The starting design was a nanobody modelled against an ASCH domain-containing protein from Coccomyxa, bound through CDR2, CDR3 and part of its framework.

Target sequence: MGQGGLEDEETLQCLSMHQPWASLLVHGIKRVEGRSWPTDHRGRLWIASTAQEPSPATIQEMRDFYSHIHGLERNAPEFPQHYPRGVLLGCVHVANCLSASELQSADGLPEGLARETESDFCFLCERPRRLVVPQQIKGQHKIWPLPATLAKQFAPALKPVPQVGEKPFSWSSYGLAADTEGETKLARRRFPD

Starting nanobody: QVQLVESGGGSVQAGGSLRLSCAASGSISGFNSLGWYRQAPGKQRELVAAIYNDGSTWYADFVKGRFTISRDNAKNTVYLQMNSLKPEDTAVYYCKAIKYINDDDYDHVDYWGQGTQVTVSS

Co-folded model of the target and the binder:
């Protein structure tokens, strides 16, 4: 029974994001989160929104962008109407972390998905869940520990989100999930000889 | 405001070595990450190696232990030691520095050098 990694994977990690990208991620519309730094974190990642207020123009530009890229896959996302700030929104599963060039070099990647790469490192996200009632929270930098008591309190309140397409999106369909592709893990040697 | 100047490029035979340097016009201890990118003609710019302010490093898979990134804060310089060079390593190499805005790693400013040519002949 995989007890050794249980608490490290399930209960402790959160990422702060600006709106509208935070809500788009936990609604499964956004699938790649870009950062200037890599992470070894895999599994559940809680998502909190920062206090920064998005402009209406930025919200519309992102709706147009995601409508377009999902349209290339013959899908039409249903966008959230509200983009709350300073709150814990929900979580995603981090399947892998790749450099932008590694992701863009992947065989068979849909054009829309490849267009989500914009930073040095791409967190490959799937299995979004959202809280029915977003919870006020004060975030920290990078990936930061969410108190285990809060994670245990709110994990039962997570809801699955409607799929953008007919089937749940999965990075394993492209061989990019770290825990299902030995080649991906082997190709990412971290130790020099 | 901060200027980055690369040096140490040139031509070398396959199997050879080069050491790239990136000198900053100011202190590098305030940057959150320092790294090297490369771009071959007709290809996208790609991250080669990075070093972060906590001392951790990251290397692209195509490096496979041949390159080592390092920093010297006293000299405000970042280095890329490139060993066992291959013709596929031929590219312009760029130094990049990243500084976070208000300690927010979501928002940052990027600084780029002008690039230095590395040519590896077979």
């Amino acid at each position: 029974m995989g007890q050794g990694g249980l608490e490290d994977e399930e209960t402790l990690q959160c990422l702060s994001m600006h709106q509208p990208w935070a809500s788009l991620l936990v609604h499964g519309i956004k699938r790649v989160e870009g950062r200037s730094w890599p992470t070894d974190h895999r599994g559940r990642l809680w998502i909190a929104s920062t206090a920064q207020e998005p402009s209406p123009a930025t919200i519309q530009e992102m709706r147009d962008f995601y409508s377009h890229i999902h349209g290339l896959e013959r899908n039409a996302p249903e966008f959230p109407q509200h983009y709350p700030r300073g709150v814990l929104l929900g979580c995603v599963h981090v399947a892998n972390c790749l450099s932008a060039s590694e992701l863009q070099s992947a065989d068979g990647l849909p054009e829309g998905l490849a267009r989500e790469t914009e930073s040095d490192f791409c967190f490959l996200c799937e299995r979004p869940r959202r809280l029915v009632v977003p919870q006020q929270i004060k975030g920290q930098h990078k990936i930061w520990p969410l108190p285990a008591t809060l994670a245990k309190q709110f994990a039962p309140a997570l809801k699955p989100v409607p799929q953008v397409g007919e089937k749940p999106f999965s990075w394993s369909s492209y061989g990019l999930a770290a825990d299902t592709e030995g080649e991906t893990k082997l190709a990412r040697r971290r130790f020099p000889d | 405001q901060v200027q980055l100047v690369e040096s140490g490029g040139g031509s070398v035979q396959a199997g050879g070595s080069l050491r790239l340097s990136c000198a900053a016009s100011g202190s590098i201890s305030g940057f959150n990450s320092l790294g090297w990118y490369r771009q071959a003609p007709g290809k996208q710019r790609e991250l080669v190696a990075a070093i972060y302010n906590d001392g951790s490093t990251w290397y692209a898979d195509f490096v496979k232990g041949r390159f080592t990134i390092s920093r010297d804060n006293a000299k405000n310089t970042v280095y890329l030691q490139m060993n066992s060079l291959k013709p596929e390593d031929t590219a312009v190499y760029y130094c990049k520095a990243i500084k976070y805005i208000n300690d927010d790693d979501y928002d940052h400013v990027d600084y780029w050098g002008q690039g230095t040519q590395v040519t590896v002949s077979s």

Structures and effects on binding were all computed rather than measured. Numbering runs sequentially along each chain, with no antibody scheme.

The binder's Y52 and W58 lay against the target's P38, while its L47 and W58 met the target's F121. Its Y37 and K96 engaged the target's D120, and CDR3 reached across to the target's H18, R35 and H141. Each variant was compared with the parent, meaning the best design so far.

The first variant was Y106->W/D107->G. Binder Y106 had rested on target M17, H18 and R35, while D107 only grazed target H18 and Q52. This was a large predicted loss, with no reliable binding mode. The bulkier ring or a glycine-loosened loop could have been responsible.

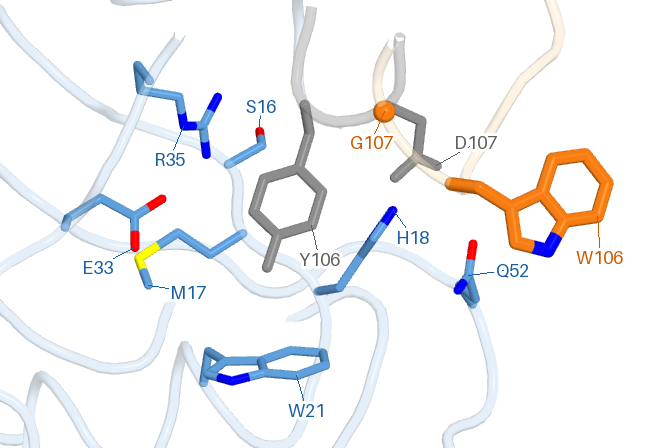
Y106->W/D107->G overlaid on the parent's pose near target M17, H18 and R35, with old side chains gray, new ones orange and target residues blue. These views use one predicted model apiece and draw its polar contacts as dashes; the text counts only contacts that most of the models share.

Y52->D replaced the CDR2 ring that lay against target W37 and P38. It ranked far lower and could not be placed with confidence. A short, charged side chain probably makes a poor cover for these nonpolar rings.

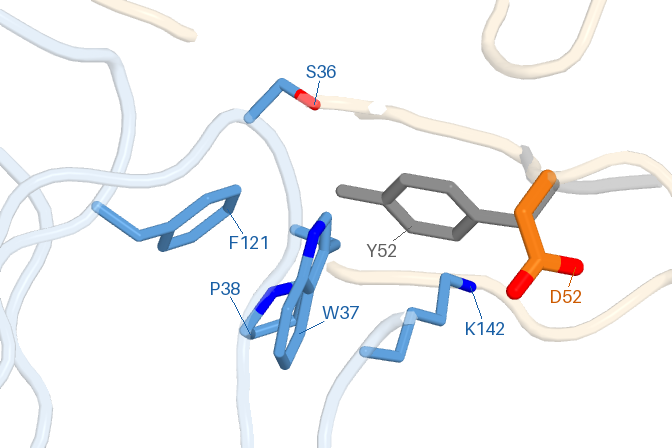
Y52->D overlaid on the parent's pose beside target W37, P38 and F121.

Y100->L/D105->S changed two CDR3 contacts. Y100 had hydrogen-bonded to target S36, and D105 had a salt bridge to target R35, a hydrogen bond to W37, and contact with K142. The predicted loss was large and the pose uncertain. Leucine's side chain cannot hydrogen-bond and serine has no charge, so either may have mattered.

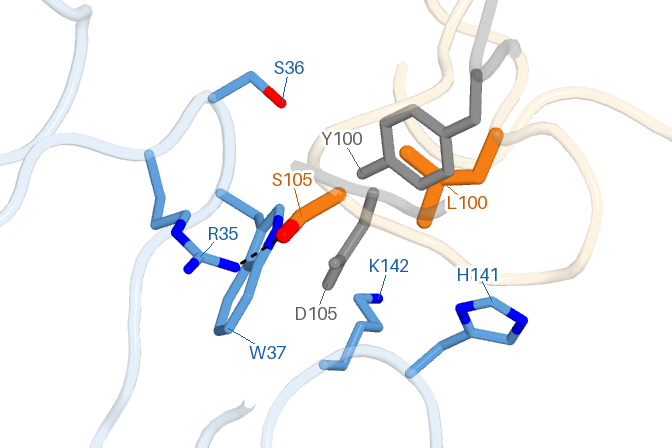
Y100->L/D105->S near target R35, S36, W37 and K142.

Y100->N changed the partner of target S36 alone. It ranked much lower, without a dependable pose. Asparagine can donate a hydrogen bond, but presumably lacked tyrosine's reach and broad surface.

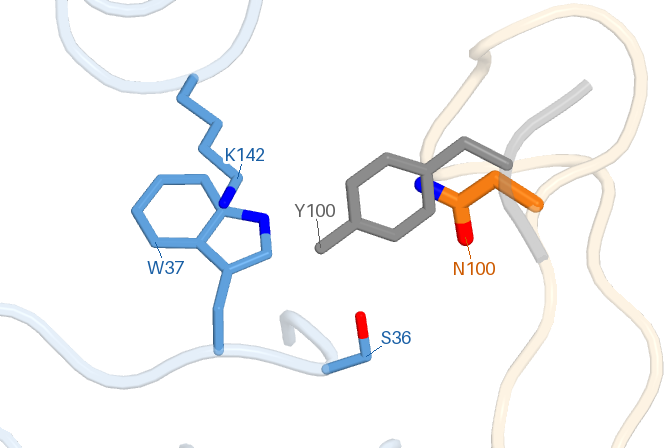
Y100->N with target S36, W37 and K142.

K96->H/D105->Y altered the binder's salt bridges to target D120 and R35, respectively. A large predicted loss followed, and no convincing complex formed. Losing both charge pairs was a plausible cause, though their shares could not be separated.

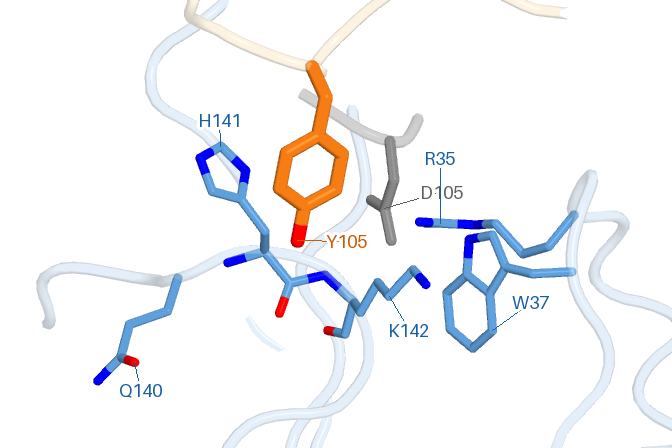
D105->Y overlaid on the parent's pose near target R35, W37 and K142.

In K96->R/I98->N, the lysine had paired with target D120 and the isoleucine had brushed S36 and D120. The variant ranked far lower, its placement unresolved. Keeping the positive charge was not enough here, perhaps because of arginine's shape or the polar residue at 98.

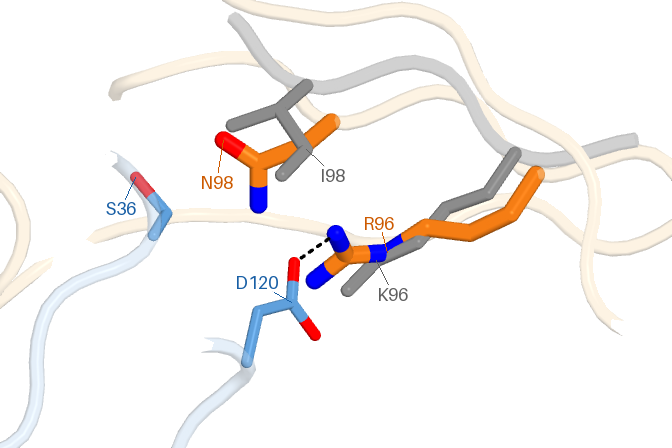
K96->R/I98->N beside target S36 and D120.

Y52->H put a smaller, more polar ring where tyrosine had met target W37 and P38. The result was a large predicted loss. Histidine kept both contacts, and binder D105 and Y106 gained hydrogen bonds to the target backbone, while D103 lost its backbone bond to target H141. These contacts did not readily explain the drop, though the site may prefer a less polar ring.

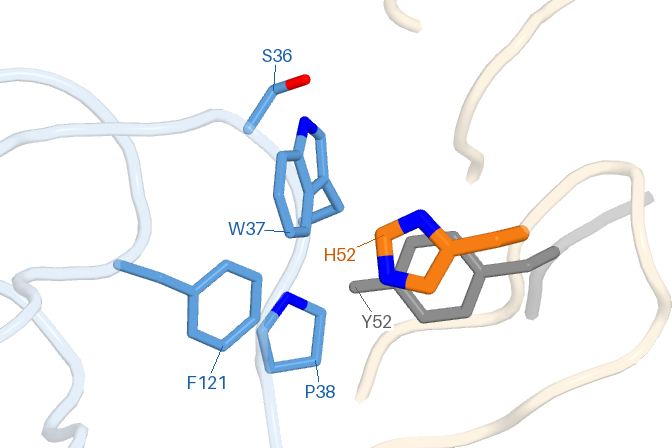
Y52->H against target W37, P38 and F121.

D105->N took the charge off the residue bonded to target R35 and W37. This ranked far below the parent and gave no trustworthy pose. Since the two side chains are nearly the same size, the negative charge was probably what counted.

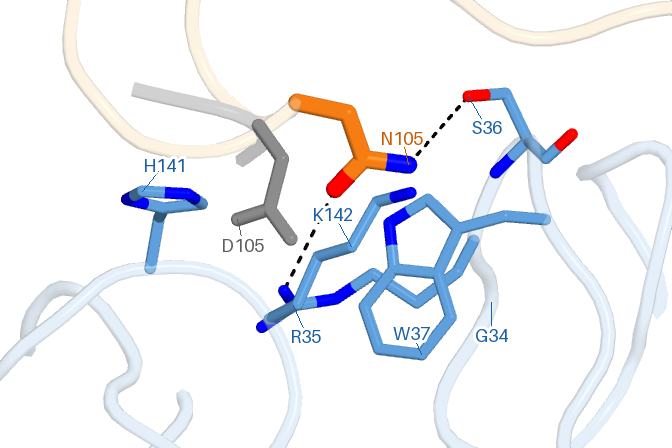
D105->N near target R35, W37 and K142.

Y100->F removed the hydroxyl from the tyrosine bonded to target S36. It was a predicted loss. The phenylalanine only skimmed target S36, W37 and K142, the binder moved, and D105 lost its salt bridge to target R35. The S36 bond may therefore help hold CDR3 in position.

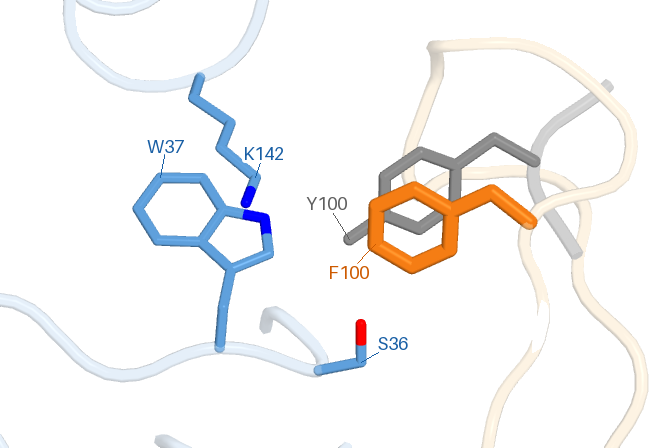
Y100->F beside target S36, W37 and K142.

Y52->F/Y100->W changed the ring against target W37 and P38 along with the partner of S36. It ranked higher and became the parent. F52 lay against target P38 and F121, while W100 kept the S36 bond and added contact with W37 and K142. Binder I98 also settled against target S36, and Y106 bonded to the backbone of target H18. Tryptophan offers both a large ring and a donor, and phenylalanine suits a nonpolar patch, but neither swap could be credited alone.

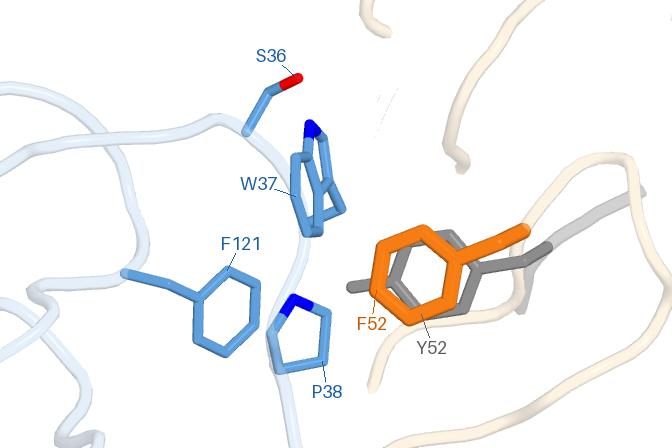
Y52->F with target W37, P38 and F121.

Next came D54->N/I98->D. D54 had been at the edge of target K142, and I98 had leaned on S36. The predicted loss was large. N54 had no lasting contact, and D98 scarcely reached S36. A new carboxylate near target D120 may have been repelled, and a weak attraction to K142 may have gone too.

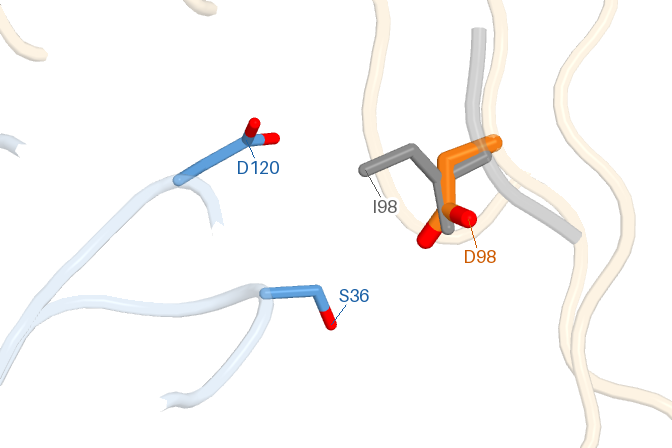
I98->D near target S36 and D120.

S33->Y/N53->F put aromatic rings at CDR1 and CDR2 positions that had only lightly touched target S36 and K142, respectively. This ranked far lower, with no clear binding mode. There may have been too little room for one or both rings.

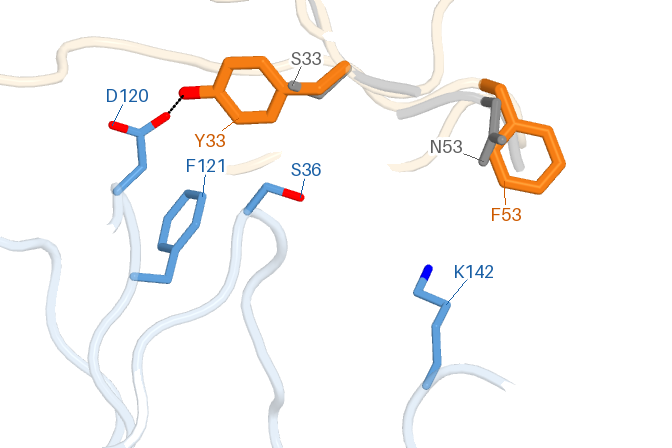
S33->Y/N53->F near target S36, F121 and K142.

D107->N neutralized a CDR3 residue that had no persistent target contact in this parent. It gave a predicted gain and was carried forward. N107 made no lasting contact either, so the cause was unclear. Easing repulsion within the binder's acidic D103 to D107 stretch was one possibility.

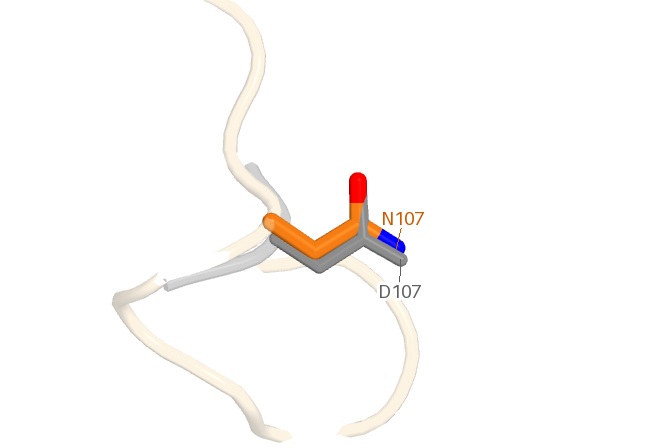
D107->N, with no target residue close enough to be drawn.

Y106->Q/H108->I/D110->I followed. Y106 had lain against target M17, H18 and W21 and bonded to the H18 backbone. H108 had grazed target S119, and D110 had no regular partner. The variant ranked higher and took over as parent. Q106 bonded to the backbones of target S16 and H18 while touching M17 and R35. Binder D105 gained packing against target R35 and W37, as did binder Y37 against target D120. Neither isoleucine held a target contact, which made glutamine's amide the most visible explanation, although indirect effects remained possible.

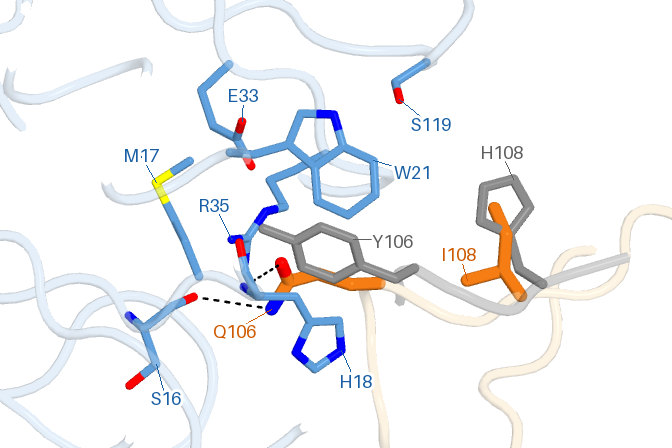
Y106->Q/H108->I near target S16, M17, H18, R35 and S119.

Q106->L exchanged that amide, bonded to the backbones of target S16 and H18, for a nonpolar group of similar size. It ranked lower. Leucine touched only H18, binder D104 lost its hydrogen bond to target H18, and D105 lost packing against target R35. This suggested that polar bonding at 106 also steadied its neighbors.

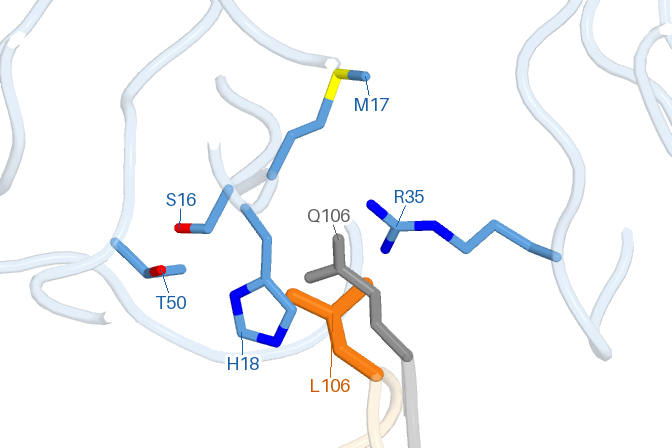
Q106->L with target S16, M17, H18 and R35.

F52->Y/Q106->Y restored two starting tyrosines. F52 had covered target W37, P38 and F121, and Q106 had bonded to the S16 and H18 backbones. The predicted loss was large, leaving no credible pose. Both tyrosines had been accommodated in the starting design, so their effect probably depended on the intervening swaps.

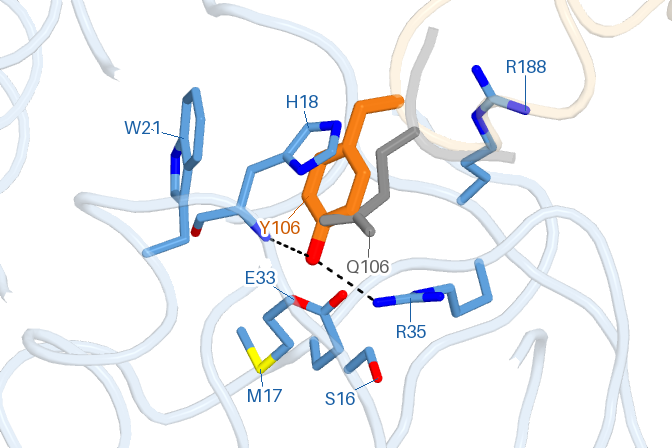
Q106->Y near target S16, M17, H18 and R35.

The best design overall carried Y52->F/Y100->W/Y106->Q/D107->N/H108->I/D110->I. It ranked far higher than the start, with a confidently predicted interface.

Final nanobody: QVQLVESGGGSVQAGGSLRLSCAASGSISGFNSLGWYRQAPGKQRELVAAIFNDGSTWYADFVKGRFTISRDNAKNTVYLQMNSLKPEDTAVYYCKAIKWINDDDQNIVIYWGQGTQVTVSS

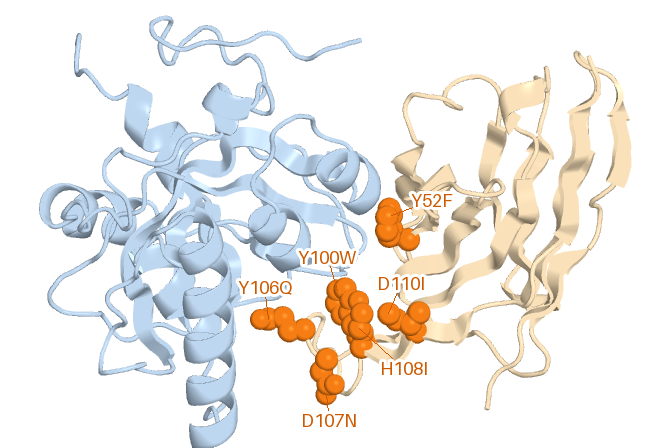
The whole final complex, with the target pale blue, the binder pale orange and side chains that differ from the start as orange spheres.

For this target, the predictions favored a largely nonpolar aromatic at binder position 52, joining W58 and L47 over the target's W37, P38 and F121. In CDR3 they favored a large ring with a hydrogen-bond donor at 100 for target S36, aspartate at 105 for target R35, and glutamine at 106 for the S16 and H18 backbones. Neutral asparagine was preferred to aspartate at 107. The best design also kept Y37 and K96 against target D120, I98 against S36, and D103 and D104 bonded to H141 and H18.

The predictions disfavored aspartate or histidine at 52, short or donor-free side chains at 100, loss of charge at 105, and leucine at 106. Replacing K96, making 98 polar and adding bulk at 33 and 53 also looked risky, though these were tested only in combinations.